Side-chain swaps in a minibinder against a cyclic nucleotide-binding domain-containing protein

The target is a cyclic nucleotide-binding domain-containing protein from a Nitrospinota bacterium.

Target sequence: MRSIRVKKGDVVFAEGSISDAFYIILDGHFEISKLDSLGNKRLIGTLRPNEFFGEMGLITGESRTATVKALSHGELLIFSHDEFNDLLNKKPKFLRPILRVMAKRLSDSLPQAK

Starting binder, 92 residues: DDMSDKDVFEEYVKVFDNADELFKKNKDKIKKILGVKSDKEAKKKLKELKKFMKDIEKKGEGEKAIDKIADKFGKNAFRLALFLAFALLQMN

The two are predicted to dock like this:
Amino acid sequence: MRSIRVKKGDVVFAEGSISDAFYIILDGHFEISKLDSLGNKRLIGTLRPNEFFGEMGLITGESRTATVKALSHGELLIFSHDEFNDLLNKKPKFLRPILRVMAKRLSDSLPQAK
Amino acid sequence: DDMSDKDVFEEYVKVFDNADELFKKNKDKIKKILGVKSDKEAKKKLKELKKFMKDIEKKGEGEKAIDKIADKFGKNAFRLALFLAFALLQMN
Repeated sequence: MRSIRVKKGDVVFAEGSISDAFYIILDGHFEISKLDSLGNKRLIGTLRPNEFFGEMGLITGESRTATVKALSHGELLIFSHDEFNDLLNKKPKFLRPILRVMAKRLSDSLPQAK
Repeated sequence: DDMSDKDVFEEYVKVFDNADELFKKNKDKIKKILGVKSDKEAKKKLKELKKFMKDIEKKGEGEKAIDKIADKFGKNAFRLALFLAFALLQMN
């Protein structure tokens, strides 16, 4: 895995593109958006440091369902499709940080639902 | 900011408590992740994993859960766990 720096306005990936990588945000803020039927941008949400994106296409094999764009200067960790599959096959303990991030999202987002 | 491995495991136990509802809404994707073609076989695998996780919880072995699940069910259990957590977040 490696990191890259991004500038405000950089598109990390676009809706409909091939899902070939998974990303963890080290720094900066990012937006998730989709195009509506008229071709207008609709904001789905924003992402902040220690959040991740791009995982679902690697898990399901589907193309990107949204566009992710940098709202600021930032830095991303990148896991290629092969690196993600290698972790699943060889060293499932390396998924522990990803499992932890998702568990924390569940804990923060759903505590009162029970 | 660090959840213990036991705390992480307990969150995924809650995810699998919703497995029947999540399956109804996500049949095709869950079957694809598990590598099965029938709803019956998918439901069987979900029940087996849920029971195994509940047994780990009853024994107080949550800190060992990742290793135990990897040994018994392999990589597809973790893919499934991540997908179900994501699907549950989307519902709420």

All structures and binding changes described here are computed predictions, not measurements.

1. Ala85→Gln alters a binder residue in helix 4 that rests against the target's Met102 and Leu106. The predicted effect on affinity is detrimental, and the starting design remains the parent. The variant cannot be placed reliably on the target, perhaps because a longer, polar side chain fits poorly against these hydrophobic residues.

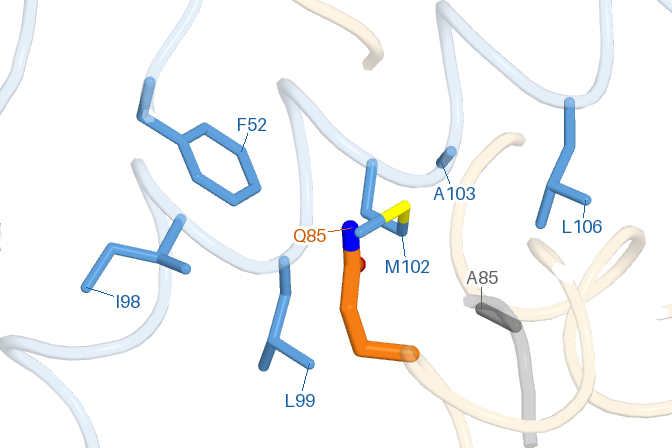
Ala85→Gln laid onto the parent's pose near target Met102 and Leu106, with the old side chain gray, the new one orange and target residues blue. In every panel, a dashed line is a polar contact in that particular model; a bond that most other predictions lack is treated as absent in the text.

2. Lys75→Gly removes a helix 4 side chain that lies against target Leu88. Predicted binding moves upward, and the variant becomes the parent. Gly75 only grazes target Leu88 and Pro92, but binder Ala70 and Asp71 now reach target Lys93, the latter through a salt bridge, and binder Lys29 meets target Thr60. Losing the long side chain may let the surfaces settle closer together.

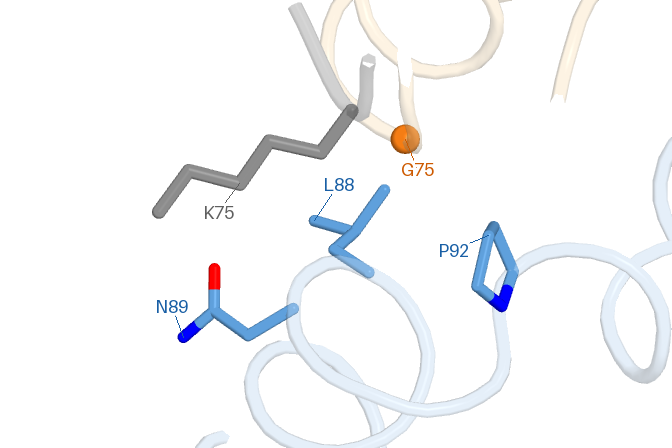
Lys75→Gly beside target Leu88, Asn89 and Pro92.

3. Leu89→Glu puts an acid in helix 4, where leucine contacts target Arg105 and Leu106. Carrying it, the binder is predicted to bind worse than the parent, which is kept. No dependable pose emerges. In this parent, the cost of a charge beside hydrophobic residues may outweigh any attraction to the arginine.

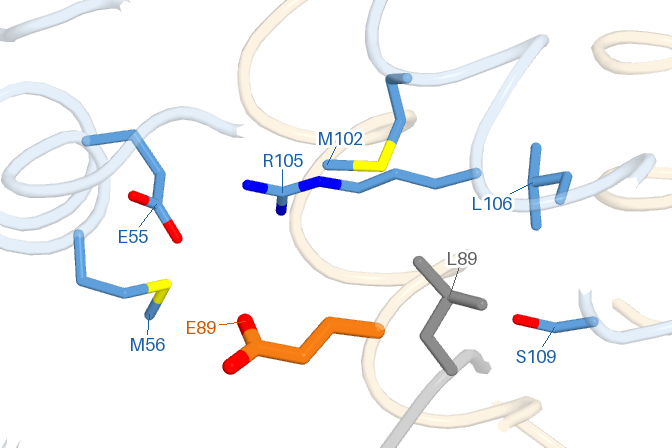
Leu89→Glu laid onto the parent's pose near target Met102, Arg105 and Leu106.

4. Leu89→Phe replaces the same leucine, next to target Arg105 and Leu106, with an aromatic ring. The variant is expected to bind about as well as the parent and is not adopted. The ring adds target Met102 and Ser109 to its contacts, but binder Tyr12 and Ala85 lose Met102, and binder Val15 loses target Leu106. The gains and losses plausibly cancel.

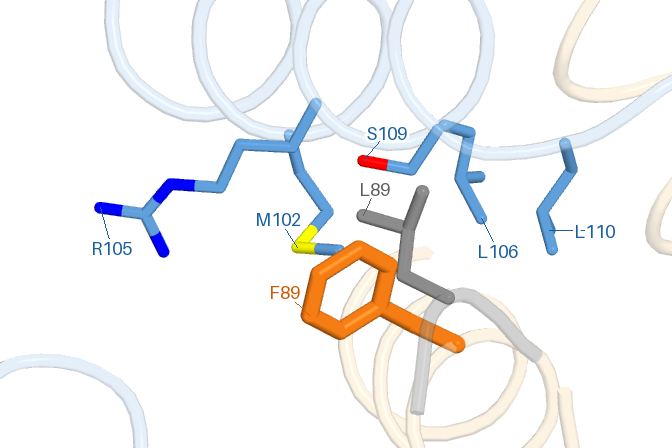
Leu89→Phe among target Met102, Arg105, Leu106 and Ser109.

5. Asp67→Gln/Phe83→Tyr changes a helix 3 residue touching target Lys93 and a helix 4 residue touching target Met56 and Ile59. The computed effect on affinity is unfavorable, so the parent stands. The bound arrangement is uncertain. A hydroxyl may be unwelcome against that hydrophobic patch, but the two swaps cannot be judged separately.

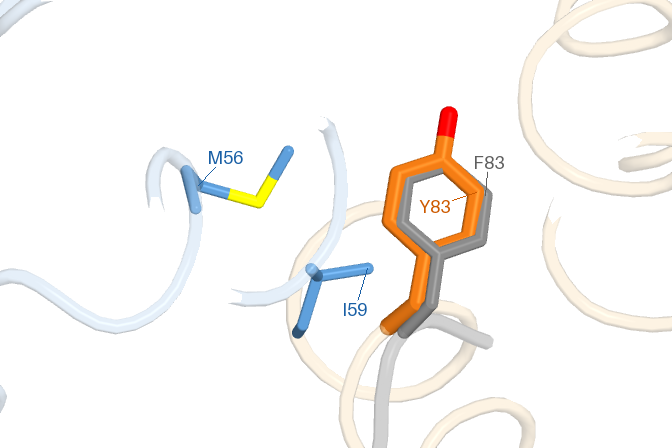
Phe83→Tyr laid onto the parent's pose beside target Met56 and Ile59.

6. Met3→Trp enlarges a binder loop residue that touches target Ala103 and Lys104 and makes a backbone hydrogen bond to Arg100. Predicted binding goes down, and the swap is dropped. Tryptophan keeps these contacts and adds packing on target Arg100 and Ser107. However, binder Tyr12, Lys29 and Phe83 lose target Met102, Thr60 and Met56, respectively, and binder Lys14 comes close to the like-charged target Lys114. The ring may gain local contact at the expense of the wider fit.

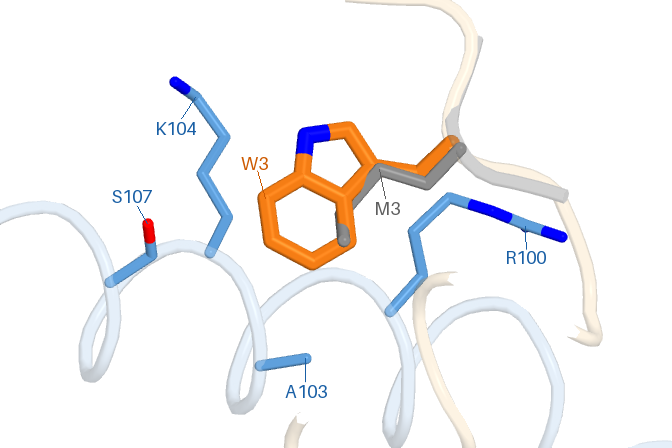
Met3→Trp near target Arg100, Ala103, Lys104 and Ser107.

7. Ala70→Val/Gly75→Met adds bulk in helix 3, where alanine touches target Lys93, and in helix 4, where glycine skims target Leu88 and Pro92. The binder is predicted to bind less well than the parent, which is retained. No convincing complex forms in the prediction. Crowding around target Pro92 is a possible cause, and either swap could be responsible.

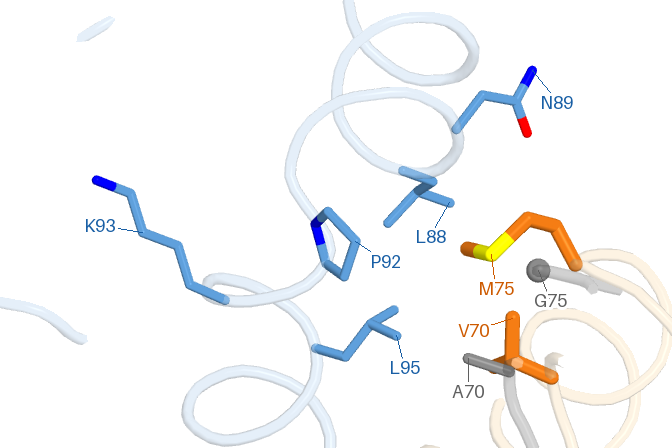
Ala70→Val/Gly75→Met near target Leu88, Pro92 and Lys93.

8. Lys14→Leu removes a charge from a helix 1 position with no consistent target contact. The variant is predicted to be better able to bind and becomes the parent. Leucine just brushes target Lys114. Binder Leu82 gains target Ile59, while binder Phe83 and Phe86 lose target Met56 and Met102, respectively. Relief of repulsion between the two lysines is a likelier explanation than new packing.

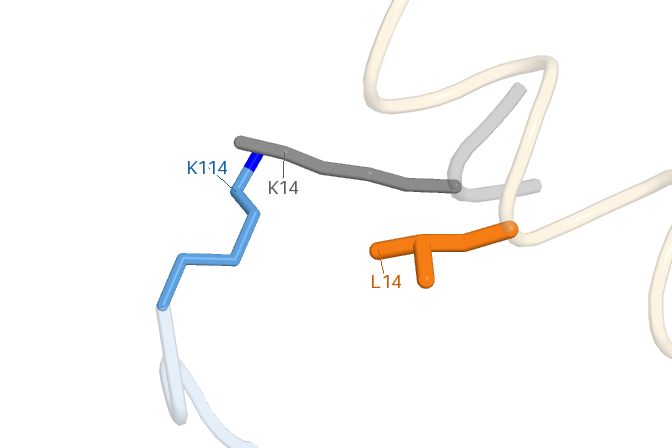
Lys14→Leu near target Lys114.

9. Glu11→Met replaces a helix 1 residue that lies on target Ala103 and Ser107 and forms a salt bridge with Lys114. Little effect on affinity is expected, and the parent is unchanged. Methionine gives up the salt bridge and reaches target Leu106, which binder Val15 no longer touches. Hydrophobic contact seems to compensate for the lost charge pair.

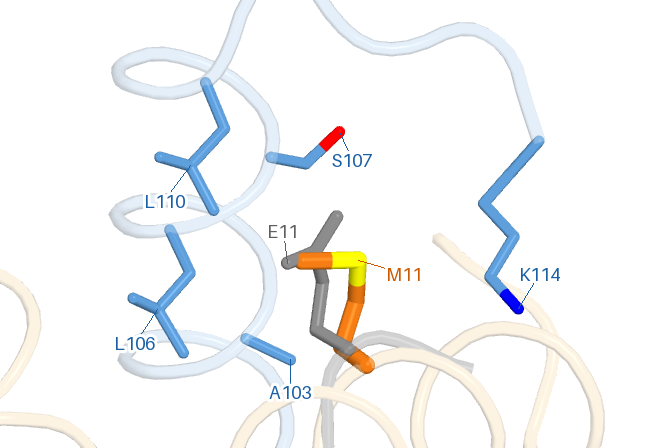
Glu11→Met beside target Ala103, Leu106, Ser107 and Lys114.

10. Asp5→Glu/Val15→Tyr lengthens two helix 1 residues, the first salt-bridged to target Arg96 and Arg100, the second touching target Leu106. Modelled binding shifts downward, and neither swap is kept. Both new residues retain their partners, while binder Val8 loses target Leu99 and binder Leu88 trades target Leu110 for Leu106. These small shifts do not clearly explain the decline.

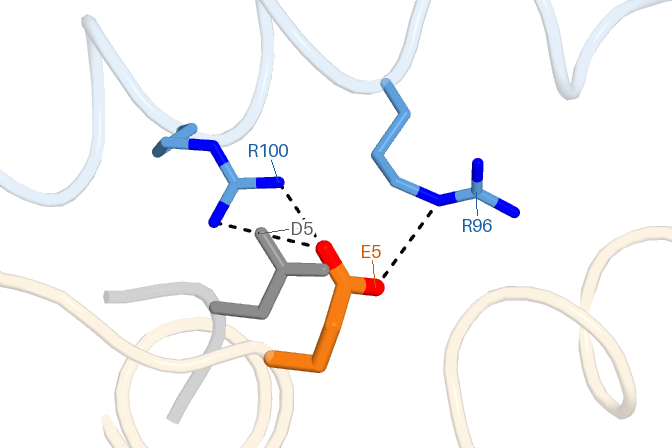
Asp5→Glu beside target Arg96 and Arg100.

11. Glu11→Met/Phe86→Asn/Leu89→Glu changes three binder residues. Glu11 contacts target Ala103, Ser107 and Lys114; Phe86, in helix 4, contacts target Met56, Thr60 and Thr65; and Leu89 contacts target Arg105 and Leu106. With all three swaps, the binder is predicted to bind far better, and it becomes the parent. Met11 again reaches target Leu106, Asn86 keeps only Met56, and Glu89 lies against Met102 and forms a salt bridge with Arg105. Binder Ile66 also gains target Pro92 and Leu99. Alone, Met11 is neutral and Glu89 is unfavorable in an earlier parent, while Asn86 has no separate test. The smaller, polar Asn86 may help accommodate the glutamate, but the credit belongs to the combination.

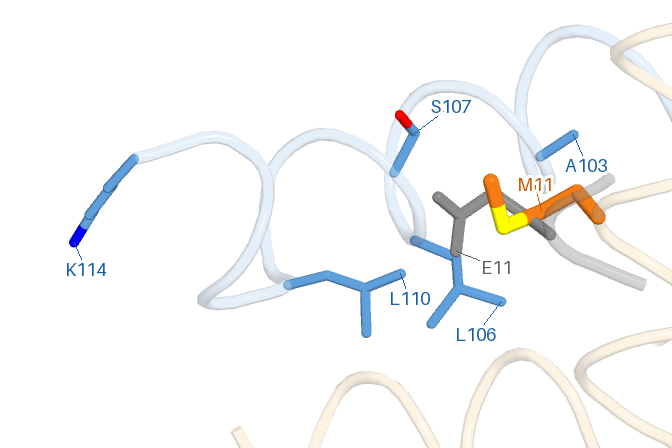
Glu11→Met in the triple variant, near target Ala103, Leu106, Ser107 and Lys114.

12. Phe9→Leu/Asp67→Gly alters positions in helices 1 and 3, neither in steady contact with the target in this parent. The variant is expected to be better able to bind and takes over as the parent. Neither new residue makes a lasting contact, so the interface offers no explanation. An effect on the binder's own fold is possible.

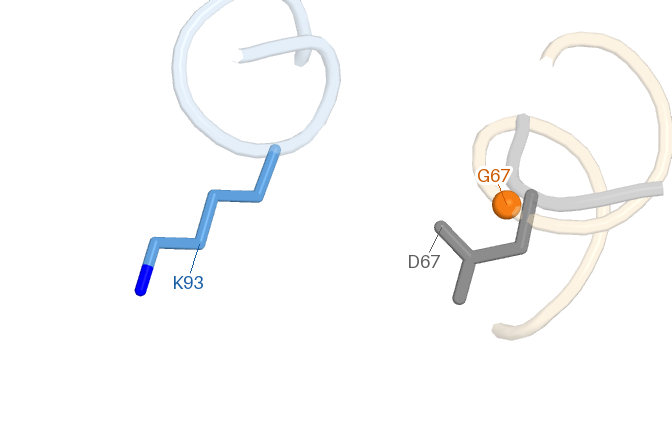
Asp67→Gly near target Lys93.

13. Lys29→His/Ala85→Glu/Glu89→Lys changes a helix 1 lysine salt-bridged to target Glu62, the alanine on target Met102, and the glutamate on target Met102 and Arg105. The predicted effect on affinity is strongly detrimental, and the parent stays. His29 touches target Thr60 and hydrogen-bonds to Glu62, Glu85 sits against Met102 and Leu106, and Lys89 touches only Ser109. A lost salt bridge, an acid on hydrophobic surface and a positive charge near target Arg105 could each contribute.

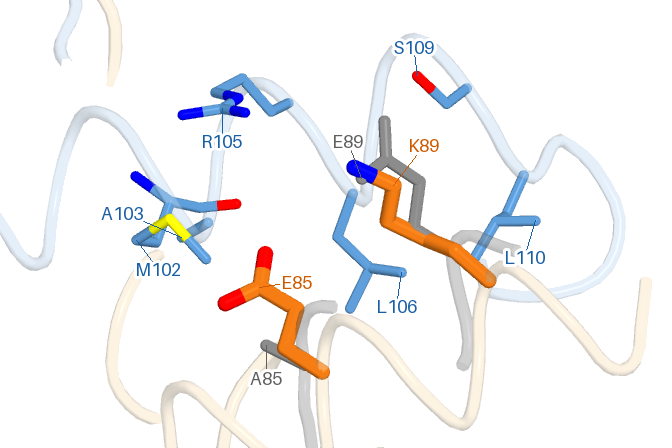
Ala85→Glu/Glu89→Lys near target Met102, Arg105, Leu106 and Ser109.

14. Ile33→Leu/Ala85→Leu reshapes a helix 1 residue touching target Ile59 and enlarges the alanine facing target Met102. Predicted binding falls steeply, and the variant is set aside. It has no well-defined pose. Every variant with a larger residue at binder position 85 fares worse, whether that residue is polar, charged or hydrophobic. This suggests a size limit, although only glutamine is tested alone.

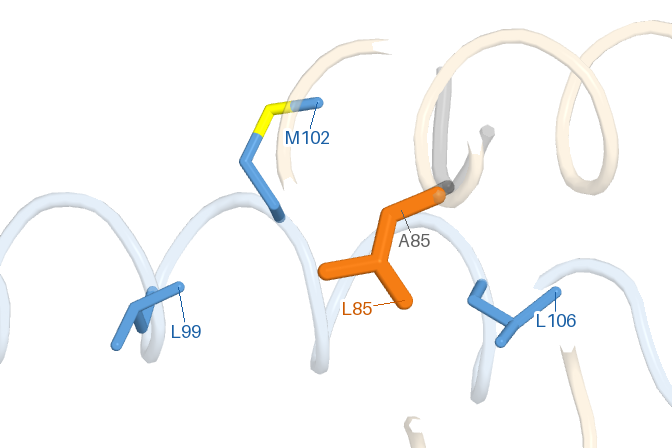
Ala85→Leu near target Leu99, Met102 and Leu106.

15. Arg79→Gln shortens a helix 4 residue that lies along target Ile59 and Leu88 and hydrogen-bonds to Asn85 and Asn89. The binder is predicted to bind much worse than the parent, which is kept. Glutamine retains only target Leu88. Binder Ile33 also loses target Ile59, and binder Lys32 loses its hydrogen bond to the target Thr60 backbone. Arginine's reach and multiple hydrogen-bond donors probably anchor this side of the interface.

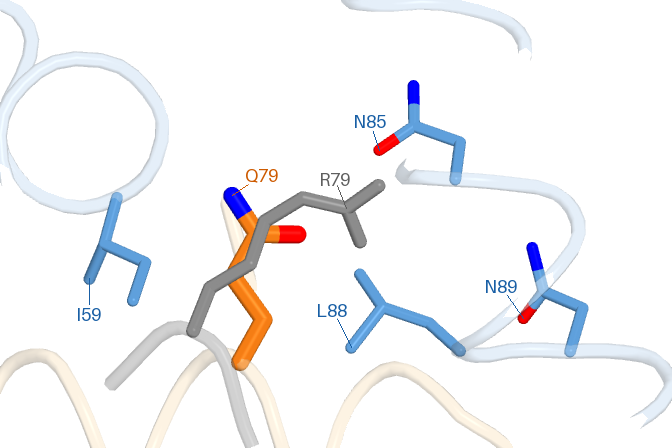
Arg79→Gln among target Ile59, Asn85, Leu88 and Asn89.

16. Gly75→Lys restores the starting residue where glycine lightly contacts target Leu88 and Asn89. The variant is expected to be far less able to bind, so glycine stays. Lysine again rests on target Leu88, and binder Arg79 loses its hydrogen bond to target Asn89. New bonds from binder Asn86 and Glu89 to target Arg105 do not make up for the swap. As in variant 2, a side chain here appears to obstruct the fit.

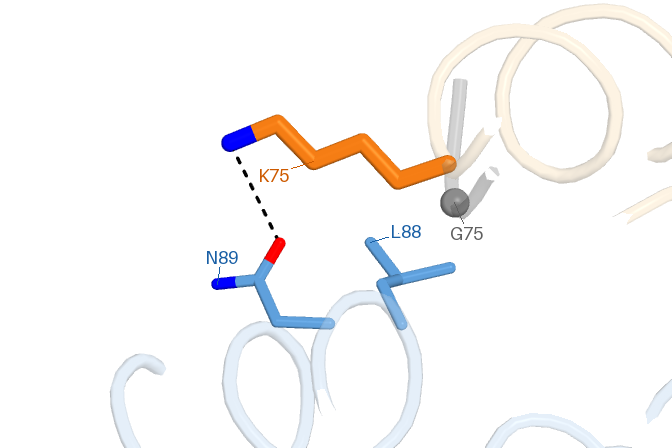
Gly75→Lys beside target Leu88 and Asn89.

17. Glu89→Gly removes the side chain lying against target Met102 and Arg105. No appreciable effect on affinity is predicted, and the parent is retained. Glycine makes only glancing contact with target Leu106 and Ser109, while binder Asn92 shifts from target Ser109 to Pro111. The glutamate therefore seems dispensable here, consistent with its salt bridge appearing in only some predictions.

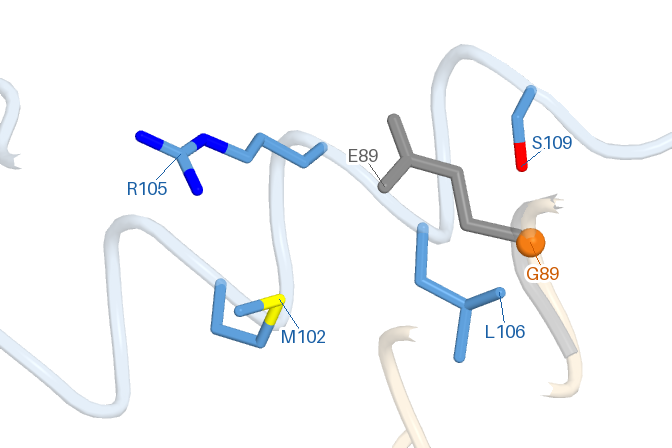
Glu89→Gly near target Met102, Arg105, Leu106 and Ser109.

The best design overall is variant 12, which carries Phe9→Leu/Glu11→Met/Lys14→Leu/Asp67→Gly/Lys75→Gly/Phe86→Asn/Leu89→Glu. It has a confidently modelled interface and is predicted to bind far better than the starting design.

Final binder: DDMSDKDVLEMYVLVFDNADELFKKNKDKIKKILGVKSDKEAKKKLKELKKFMKDIEKKGEGEKAIGKIADKFGGNAFRLALFLANALEQMN

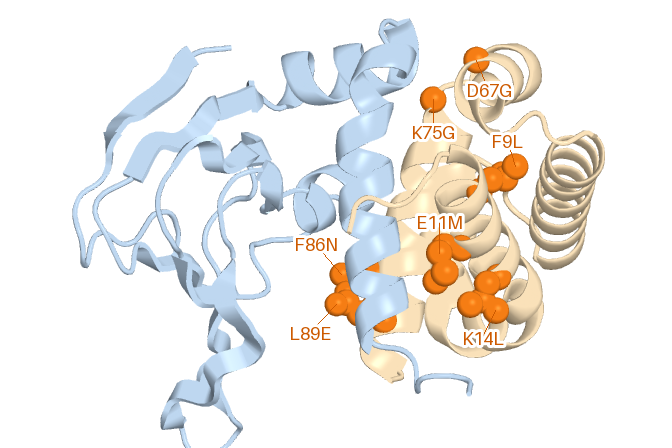
The final complex, with the target pale blue, the binder pale orange and side chains that differ from the start as orange spheres.

The predictions favor a binder that covers the target's helical surface from Pro92 to Leu106 with hydrophobic side chains, here Met3, Val8, Met11, Tyr12, Ile66, Phe78, Leu82 and Leu88. Binder Ile33 and Leu82 also cover target Ile59. Polar contacts frame this core: binder Asp5 pairs with target Arg96 and Arg100, Lys29 with target Glu62, and Lys32 with the target Thr60 backbone. Most of these roles rest on modelled contacts alone.

The clearest predicted preferences are for binder Arg79, reaching target Asn85 and Asn89, for glycine at binder position 75, and for a small alanine at 85. Uncharged leucine is favored over lysine at 14, near target Lys114. Asn86 is supported only together with Met11 and Glu89, and Leu9 and Gly67 only as a pair. Position 89 depends on its surroundings and accepts glycine in the final design. The predictions discourage added bulk at binder positions 3, 75 and 85 and a shorter, neutral residue at 79, even when such swaps create new contacts elsewhere.